The binder, an antibody Fv, covered a patch of strands and loops, bordered by a helix, on the MSMEG_0570 family nitrogen starvation response protein from Gammaproteobacteria. This surface mixed many charged side chains with a few hydrophobic ones. All structures and effects on binding were computed, and none was tested experimentally.

Target: MPALNFKVRWPDGSIDVCYSPSTVLHEYLKETQCYSVSEFLTRARSALNEASARVERKYGYQCSSAMDQLGRINMKAAKFNQDDDGRVEIISITP

Starting design: VH: QVQLRESGPGLVKPSQTLSLTCTVSGDSVSSSDNYWNWIRQRPGRGLEWIGYIFSSGRTNYNPSLRSRIAISLETAKNQLSLRLSSVSAADTAIYYCARDDELRGGGTYYATILFWGQGTLVTVSS VL: DIQMTQSPSSLSASVGDRVTITCRASHNIRNTLNWYQQKPGKAPKLLIYAASNLHSGVPSRFSGSGSRTDFTLTISSLQPEDFAAYYCQQQYNGRITFGQGTRLEIK

Predicted structure:
């Protein structure tokens, strides 16, 4: 099952390279698109939960990499929950 | 090591379009994950960000100048360009091109403007 | 848009002095503030990024601190080569703003 990296730029300019164990990420996030922090979190959560479910169906165990990545995204996004104008930019999505 | 060099006319007449080129060596302008900036410095003034173009071609401009700016990549020549329309004396400045690098800090990375050209003076005068 | 206010606008100090330059953001920019040095006739040079990270090759007498809206650049023991202009810079939501600059003169 092909994995993807998605590089994002947070409102404060910090850059994280995030991991998805499934190409299903493309159904939720678009390269070069900007999202509000809350919309990014909603889309990333959906994508990583589905990616984890696909790994679990195929291999019979929960994908800790997807859940760890979602946890890091949640923690980072929480730093901006008071910022209605904050934008997250999807820099690139690469295999 | 990446190097940047600005070029263009030193003198532009009011109401014309200022056109500048930044020639890049040691890296490709179309390589992923780089922000290519234009920044200017008016005489006796501080630095003013004009805008950037990302390696994919997406742009972001200073809102105060946005209606007059066009930044583009010329990948065949490994260059980026700035066009600033309807210039006036207020646009007289040293113009810099600059590229970011991803610098590590606190368990993450920051796209930080690091590599600058030497700058080129453009004078707007009748 | 986020405005960056530097203080002081100019400063005279002696070699060996401790120098402090401040930068205030109009909005919370967390810790993503950079400091640049610009000598006459030269392009700016990065000193500090993300509030407190010293860029490679920059002397350890330079340091940065602060978060959210209030930031400080400190030179612990001023040297003759530190005569320059200093700029803070933020990049919240991908839009870049520089402070108006601080000109540091050596007495």
């Amino acid at each position: 099952m092909p994995a993807l990296n998605f590089k994002v730029r947070w409102p404060d300019g910090s850059i994280d390279v995030c991991y998805s164990p499934s190409t299903v990420l493309h159904e939720y996030l678009k390269e070069t698109q900007c999202y509000s922090v809350s919309e990014f979190l909603t889309r990333a959560r959906s994508a990583l939960n589905e990616a984890s479910a696909r790994v679990e169906r195929k291999y019979g165990y929960q994908c800790s990499s997807a859940m760890d990545q979602l946890g890091r995204i949640n923690m980072k996004a929480a730093k901006f929950n008071q910022d209605d104008d904050g934008r997250v930019e999807i820099i690139s999505i690469t295999p | 090591q990446v190097q940047l060099r600005e070029s263009g006319p030193g003198l532009v007449k009011p109401s014309q379009t200022l056109s500048l080129t930044c020639t890049v060596s040691g890296d490709s302008v179309s390589s992923s994950d780089n922000y290519w900036n234009w920044i200017r410095q008016r005489p006796g003034r501080g630095l003013e960000w004009i805008g950037y173009i990302f390696s994919s071609g997406r742009t972001n401009y200073n809102p105060s100048l946005r209606s007059r700016i066009a930044i583009s990549l010329e990948t065949a020549k490994n260059q980026l360009s700035l066009r600033l329309s309807s210039v006036s004396a207020a646009d007289t400045a040293i113009y810099y091109c600059a590229r970011d690098d991803e610098l590590r800090g606190g368990g993450t990375y920051y796209a930080t403007i690091l590599f600058w050209g030497q700058g080129t003076l453009v004078t707007v005068s009748s | 848009d986020i405005q960056m206010t530097q203080s002081p606008s100019s400063l005279s100090a002696s070699v060996g002095d401790r120098v402090t330059i401040t930068c205030r953001a109009s909005h919370n920019i967390r810790n993503t503030l950079n400091w640049y040095q610009q000598k006459p006739g030269k392009a700016p040079k990065l000193l500090i990024y993300a509030a407190s990270n010293l860029h490679s090759g920059v002397p350890s007498r330079f340091s940065g601190s602060g978060s959210r809206t209030d930031f400080t650049l400190t030179i612990s023991s001023l040297q003759p080569e530190d005569f320059a202009a200093y700029y803070c810079q933020q990049q919240y939501n991908g839009r870049i703003t520089f402070g108006q600059g601080t000109r540091l003169e050596i007495k």

HC and LC mark the binder's heavy and light chains, each numbered sequentially. Each mutant was made from and compared with the reference, the best design up to that point.

## HC F54Y and HC Y110F

Here HC F54Y with HC Y110F sharply lowered predicted binding. In the reference, HC F54 rested on target I91 and HC Y110 on target S14. The mutant could not be placed reliably, so neither the added nor the removed hydroxyl could be blamed.

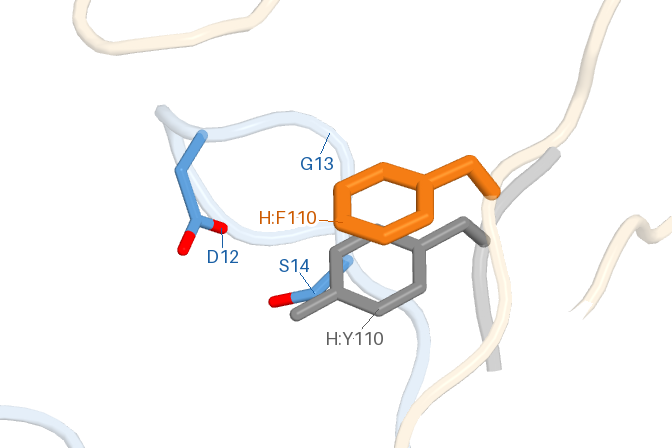
HC Y110F near target D12, G13 and S14, with the old side chain gray, the new one orange and target residues blue. Each close-up shows one of several predicted models, with close polar atoms joined by dashes; the discussion ignores those that don't recur across predictions.

## HC Y52I

HC Y52I left the reference as much the better predicted binder. The tyrosine had only grazed target R9 and E89, and the mutant's binding geometry was uncertain. The ring may have supported neighboring binder residues.

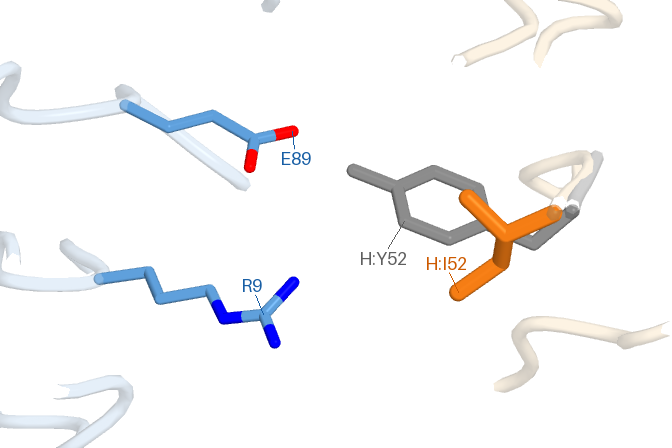
HC Y52I overlaid on the reference pose, with target R9 and E89.

## LC T32S

LC T32S was favorable for predicted binding and was carried forward. Serine, like threonine, lay against target D12. Elsewhere, HC A111 gained a backbone hydrogen bond with target G13, while LC Y92 lost its hydrogen bond to target D83. Removing the methyl group may have let the binder settle differently.

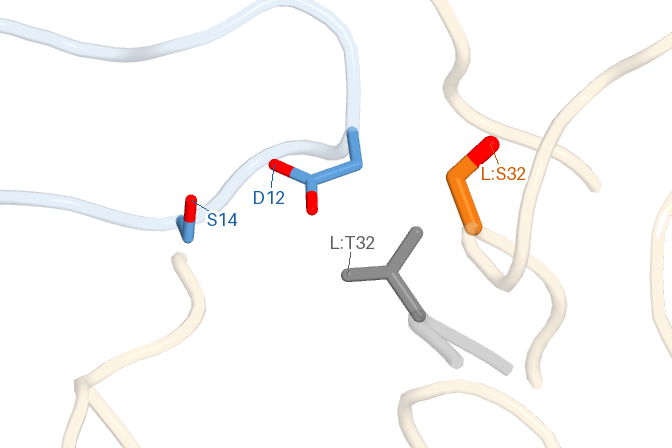
LC T32S with target D12 and S14.

## HC S32R and HC Y110W

With HC S32R and HC Y110W, predicted binding moved upward, and both edits were kept. HC position 32 made no lasting target contact before or after. Tryptophan covered target D12, G13 and S14, where tyrosine had engaged only S14, and LC Y92 regained its bond to target D83. The broader ring was a plausible cause, although neither edit was tested alone.

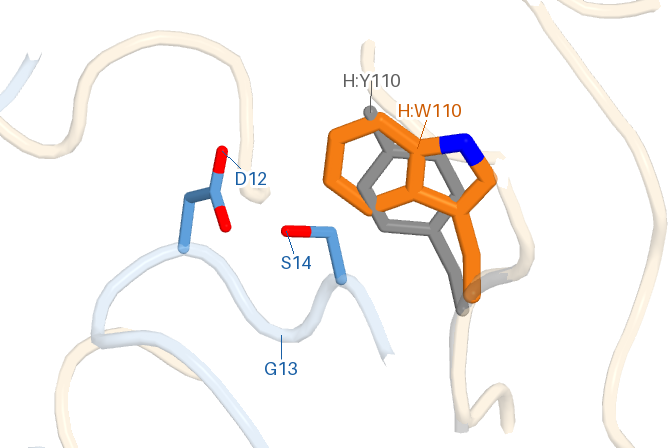
HC Y110W with target D12, G13 and S14.

## HC S56G and LC S32T

Here HC S56G with the reversion LC S32T greatly lowered modeled binding. HC position 56 still skimmed target T32, and LC position 32 still met target D12, so the contacts did not explain the loss. Its direction agreed with the earlier preference for LC S32, but glycine may also have loosened its loop.

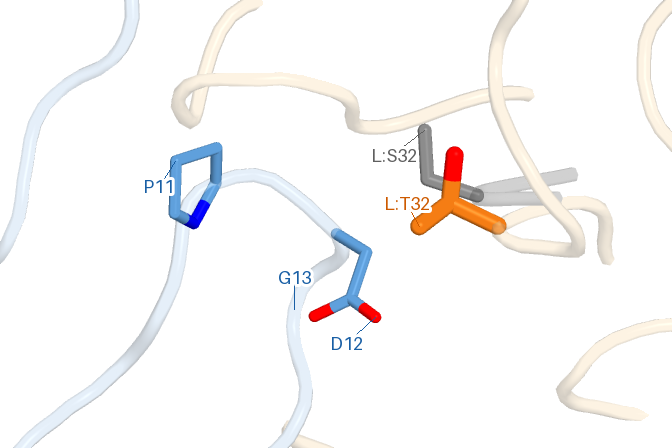
LC S32T with target P11, D12 and G13.

## LC G94F

With LC G94F, the mutant outperformed the reference in predicted binding and replaced it. Glycine had scarcely reached target R9, whereas phenylalanine lay against target R9, R87 and E89, probably filling space along their aliphatic stems. HC S56 and LC Y92 gained packing with target T32 and F80, respectively, while HC Y35 and LC N93 lost packing with target E89 and R87.

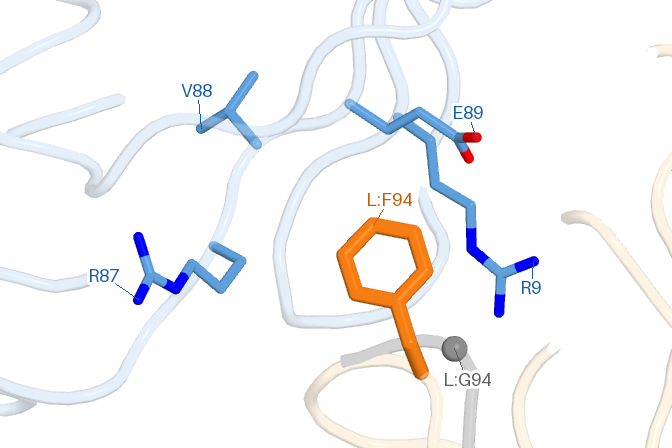
LC G94F with target R9, R87, V88 and E89.

## LC R30K

LC R30K had essentially no predicted effect and was not kept. Arginine had contacted target K79 and F80 and hydrogen-bonded to the K79 backbone. Lysine contacted target D12 and F80 instead, suggesting that the bond was dispensable.

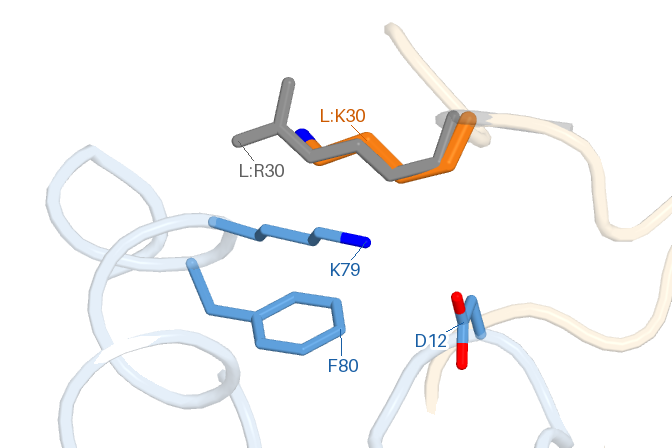
LC R30K with target D12, K79 and F80.

## LC R30K and LC I96A

For LC R30K with LC I96A, computed binding showed no clear shift, and the reference stood. Lysine again met target D12 and F80. Neither isoleucine nor alanine at LC position 96 engaged the target consistently, which probably explained the tolerance.

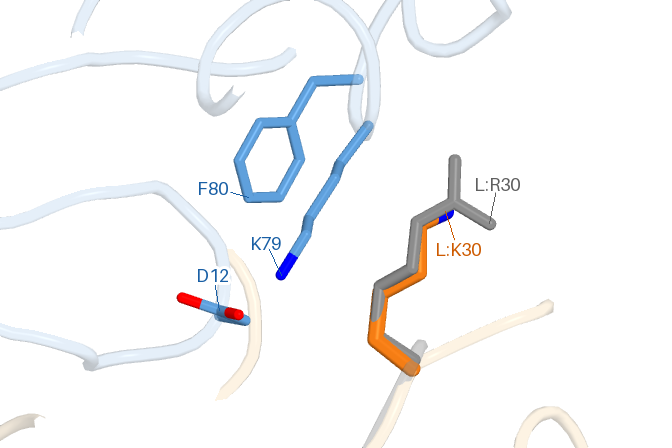
LC R30K in this double mutant, with target D12, K79 and F80.

## HC L114A and LC R30K

Here HC L114A with LC R30K kept predicted binding about steady, and neither was retained. HC position 114 had no persistent target contact in either form, and lysine kept only target F80. HC A111 gained contact with target I15 as HC S56 lost its packing with target T32.

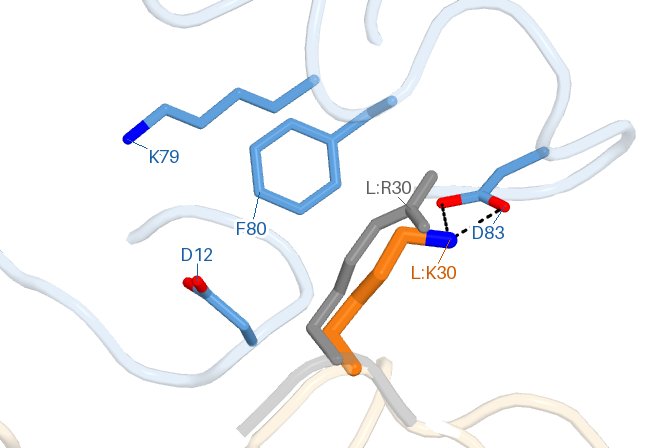
LC R30K with target D12, K79, F80 and D83.

## HC D33G and HC Y35M

HC D33G with HC Y35M left the reference far ahead in predicted binding. Glycine gave up the salt bridge to target K7 and most contact with target I91. Methionine stayed against target R9 but lost the hydrogen bond to target E89. These polar losses, whose shares could not be separated, probably outweighed new packing elsewhere in the HC.

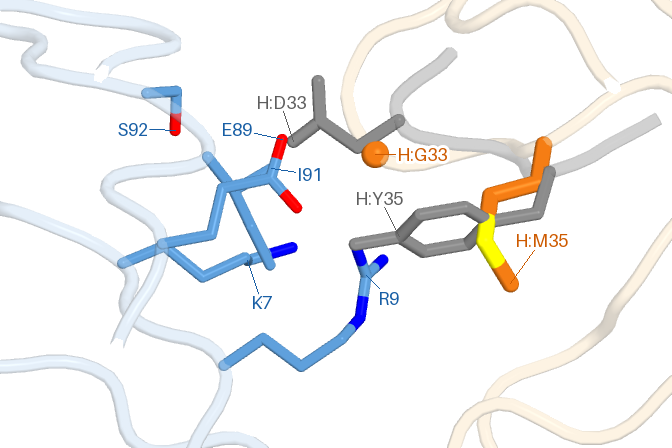
HC Y35M and HC D33G with target K7, R9, E89, I91 and S92.

## HC F54L and LC N93D

HC F54L with LC N93D was unfavorable for modeled binding. Leucine lost the ring's contact with target I91 and merely brushed target E89. Aspartate gained a salt bridge to target R87 but dropped the hydrogen bond to the target D85 backbone, and LC Y92 disengaged from target D83. The new charge pair apparently did not offset these losses.

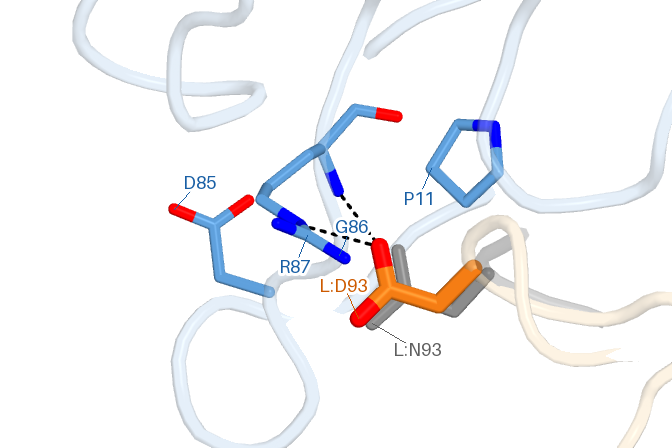
LC N93D with target P11, D85, G86 and R87.

## LC Q91R

With LC Q91R, predicted binding moved downward. Glutamine had lightly touched target R9, P11, D12 and G13, while arginine grazed only P11. A longer, positive side chain may have fitted poorly near target R9.

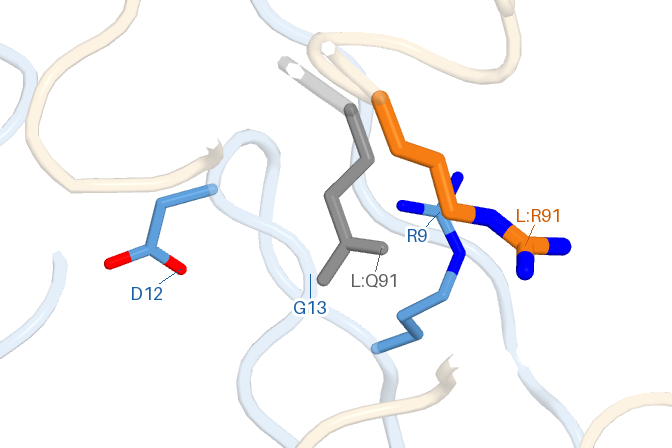
LC Q91R with target R9, D12 and G13.

## HC Y109D and LC Y92L

Here HC Y109D with LC Y92L lowered predicted binding substantially. HC position 109 kept its backbone hydrogen bond with target I15. Leucine retained target P11 and D12 but lost the tyrosine's packing with F80 and D83 and its hydrogen bond to D83. Its shorter reach may have been responsible, as may the added negative charge near target D16.

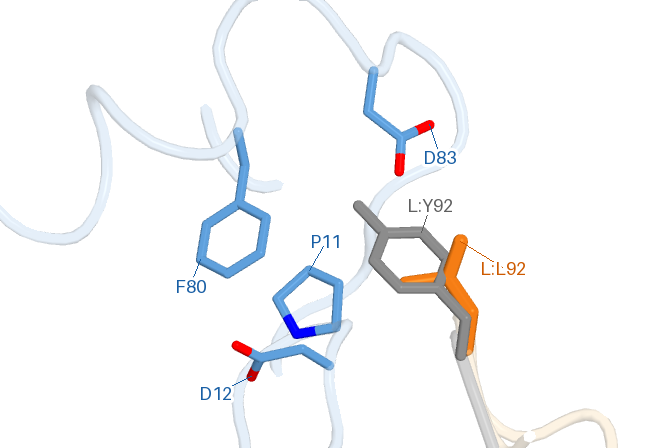
LC Y92L with target P11, D12, F80 and D83.

## HC Y109L

HC Y109L roughly matched the reference in predicted binding and was not adopted. Leucine preserved the backbone bond with target I15 and added packing against it. The position therefore seemed not to need a ring, although this did not show that aspartate was harmless.

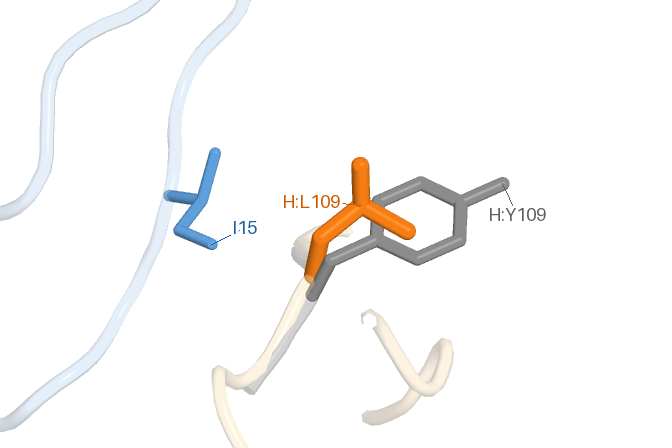
HC Y109L with target I15.

## HC A111Y

HC A111Y was unfavorable for predicted binding. Tyrosine kept alanine's contact with target R9 and backbone bond with target G13, and also reached target I15 and I91. However, HC T108 lost its hydrogen bond to target D16, suggesting that the extra bulk shifted the loop.

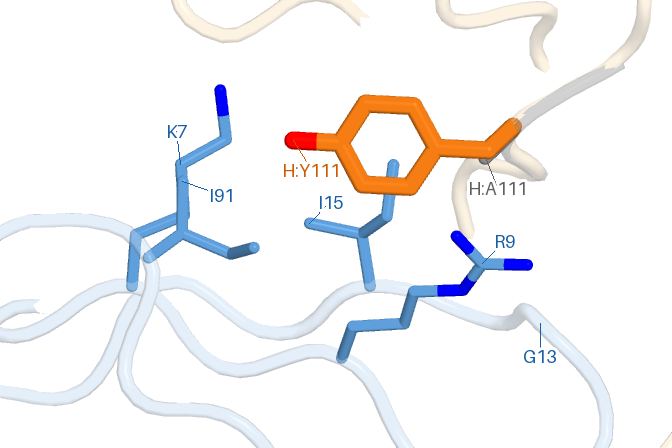
HC A111Y with target K7, R9, G13, I15 and I91.

## Final design and target preferences

The best design carried HC S32R, HC Y110W, LC T32S and LC G94F. It was predicted to bind far better than the start, with a confidently modeled interface.

Final design: VH: QVQLRESGPGLVKPSQTLSLTCTVSGDSVSSRDNYWNWIRQRPGRGLEWIGYIFSSGRTNYNPSLRSRIAISLETAKNQLSLRLSSVSAADTAIYYCARDDELRGGGTYWATILFWGQGTLVTVSS VL: DIQMTQSPSSLSASVGDRVTITCRASHNIRNSLNWYQQKPGKAPKLLIYAASNLHSGVPSRFSGSGSRTDFTLTISSLQPEDFAAYYCQQQYNFRITFGQGTRLEIK

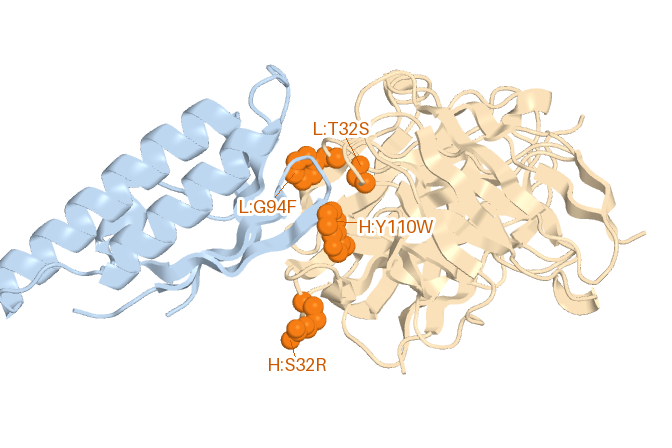
The final complex, with the target pale blue, the binder pale orange and side chains differing from the start as orange spheres.

The predictions favored backbone pairing of HC Y109, HC A111 and LC N93 with target I15, G13 and P11, respectively, surrounded by aromatic packing. LC F94 lay across target R9, R87 and E89, HC W110 over target D12 to S14, LC Y92 against target F80 and D83, and HC F54 on target I91. Of these four rings, only LC F94 was tested alone. The favored design also met target K7 with acidic HC D33 and HC E102, and target E89 with basic HC R58 and the HC Y35 hydroxyl.

The models preferred small side chains at LC 32 and HC 111, and tolerated lysine at LC 30 and leucine at HC 109. They argued against isoleucine at HC 52, arginine at LC 91, and paired edits that removed the polar bonds to target K7, E89 or D83.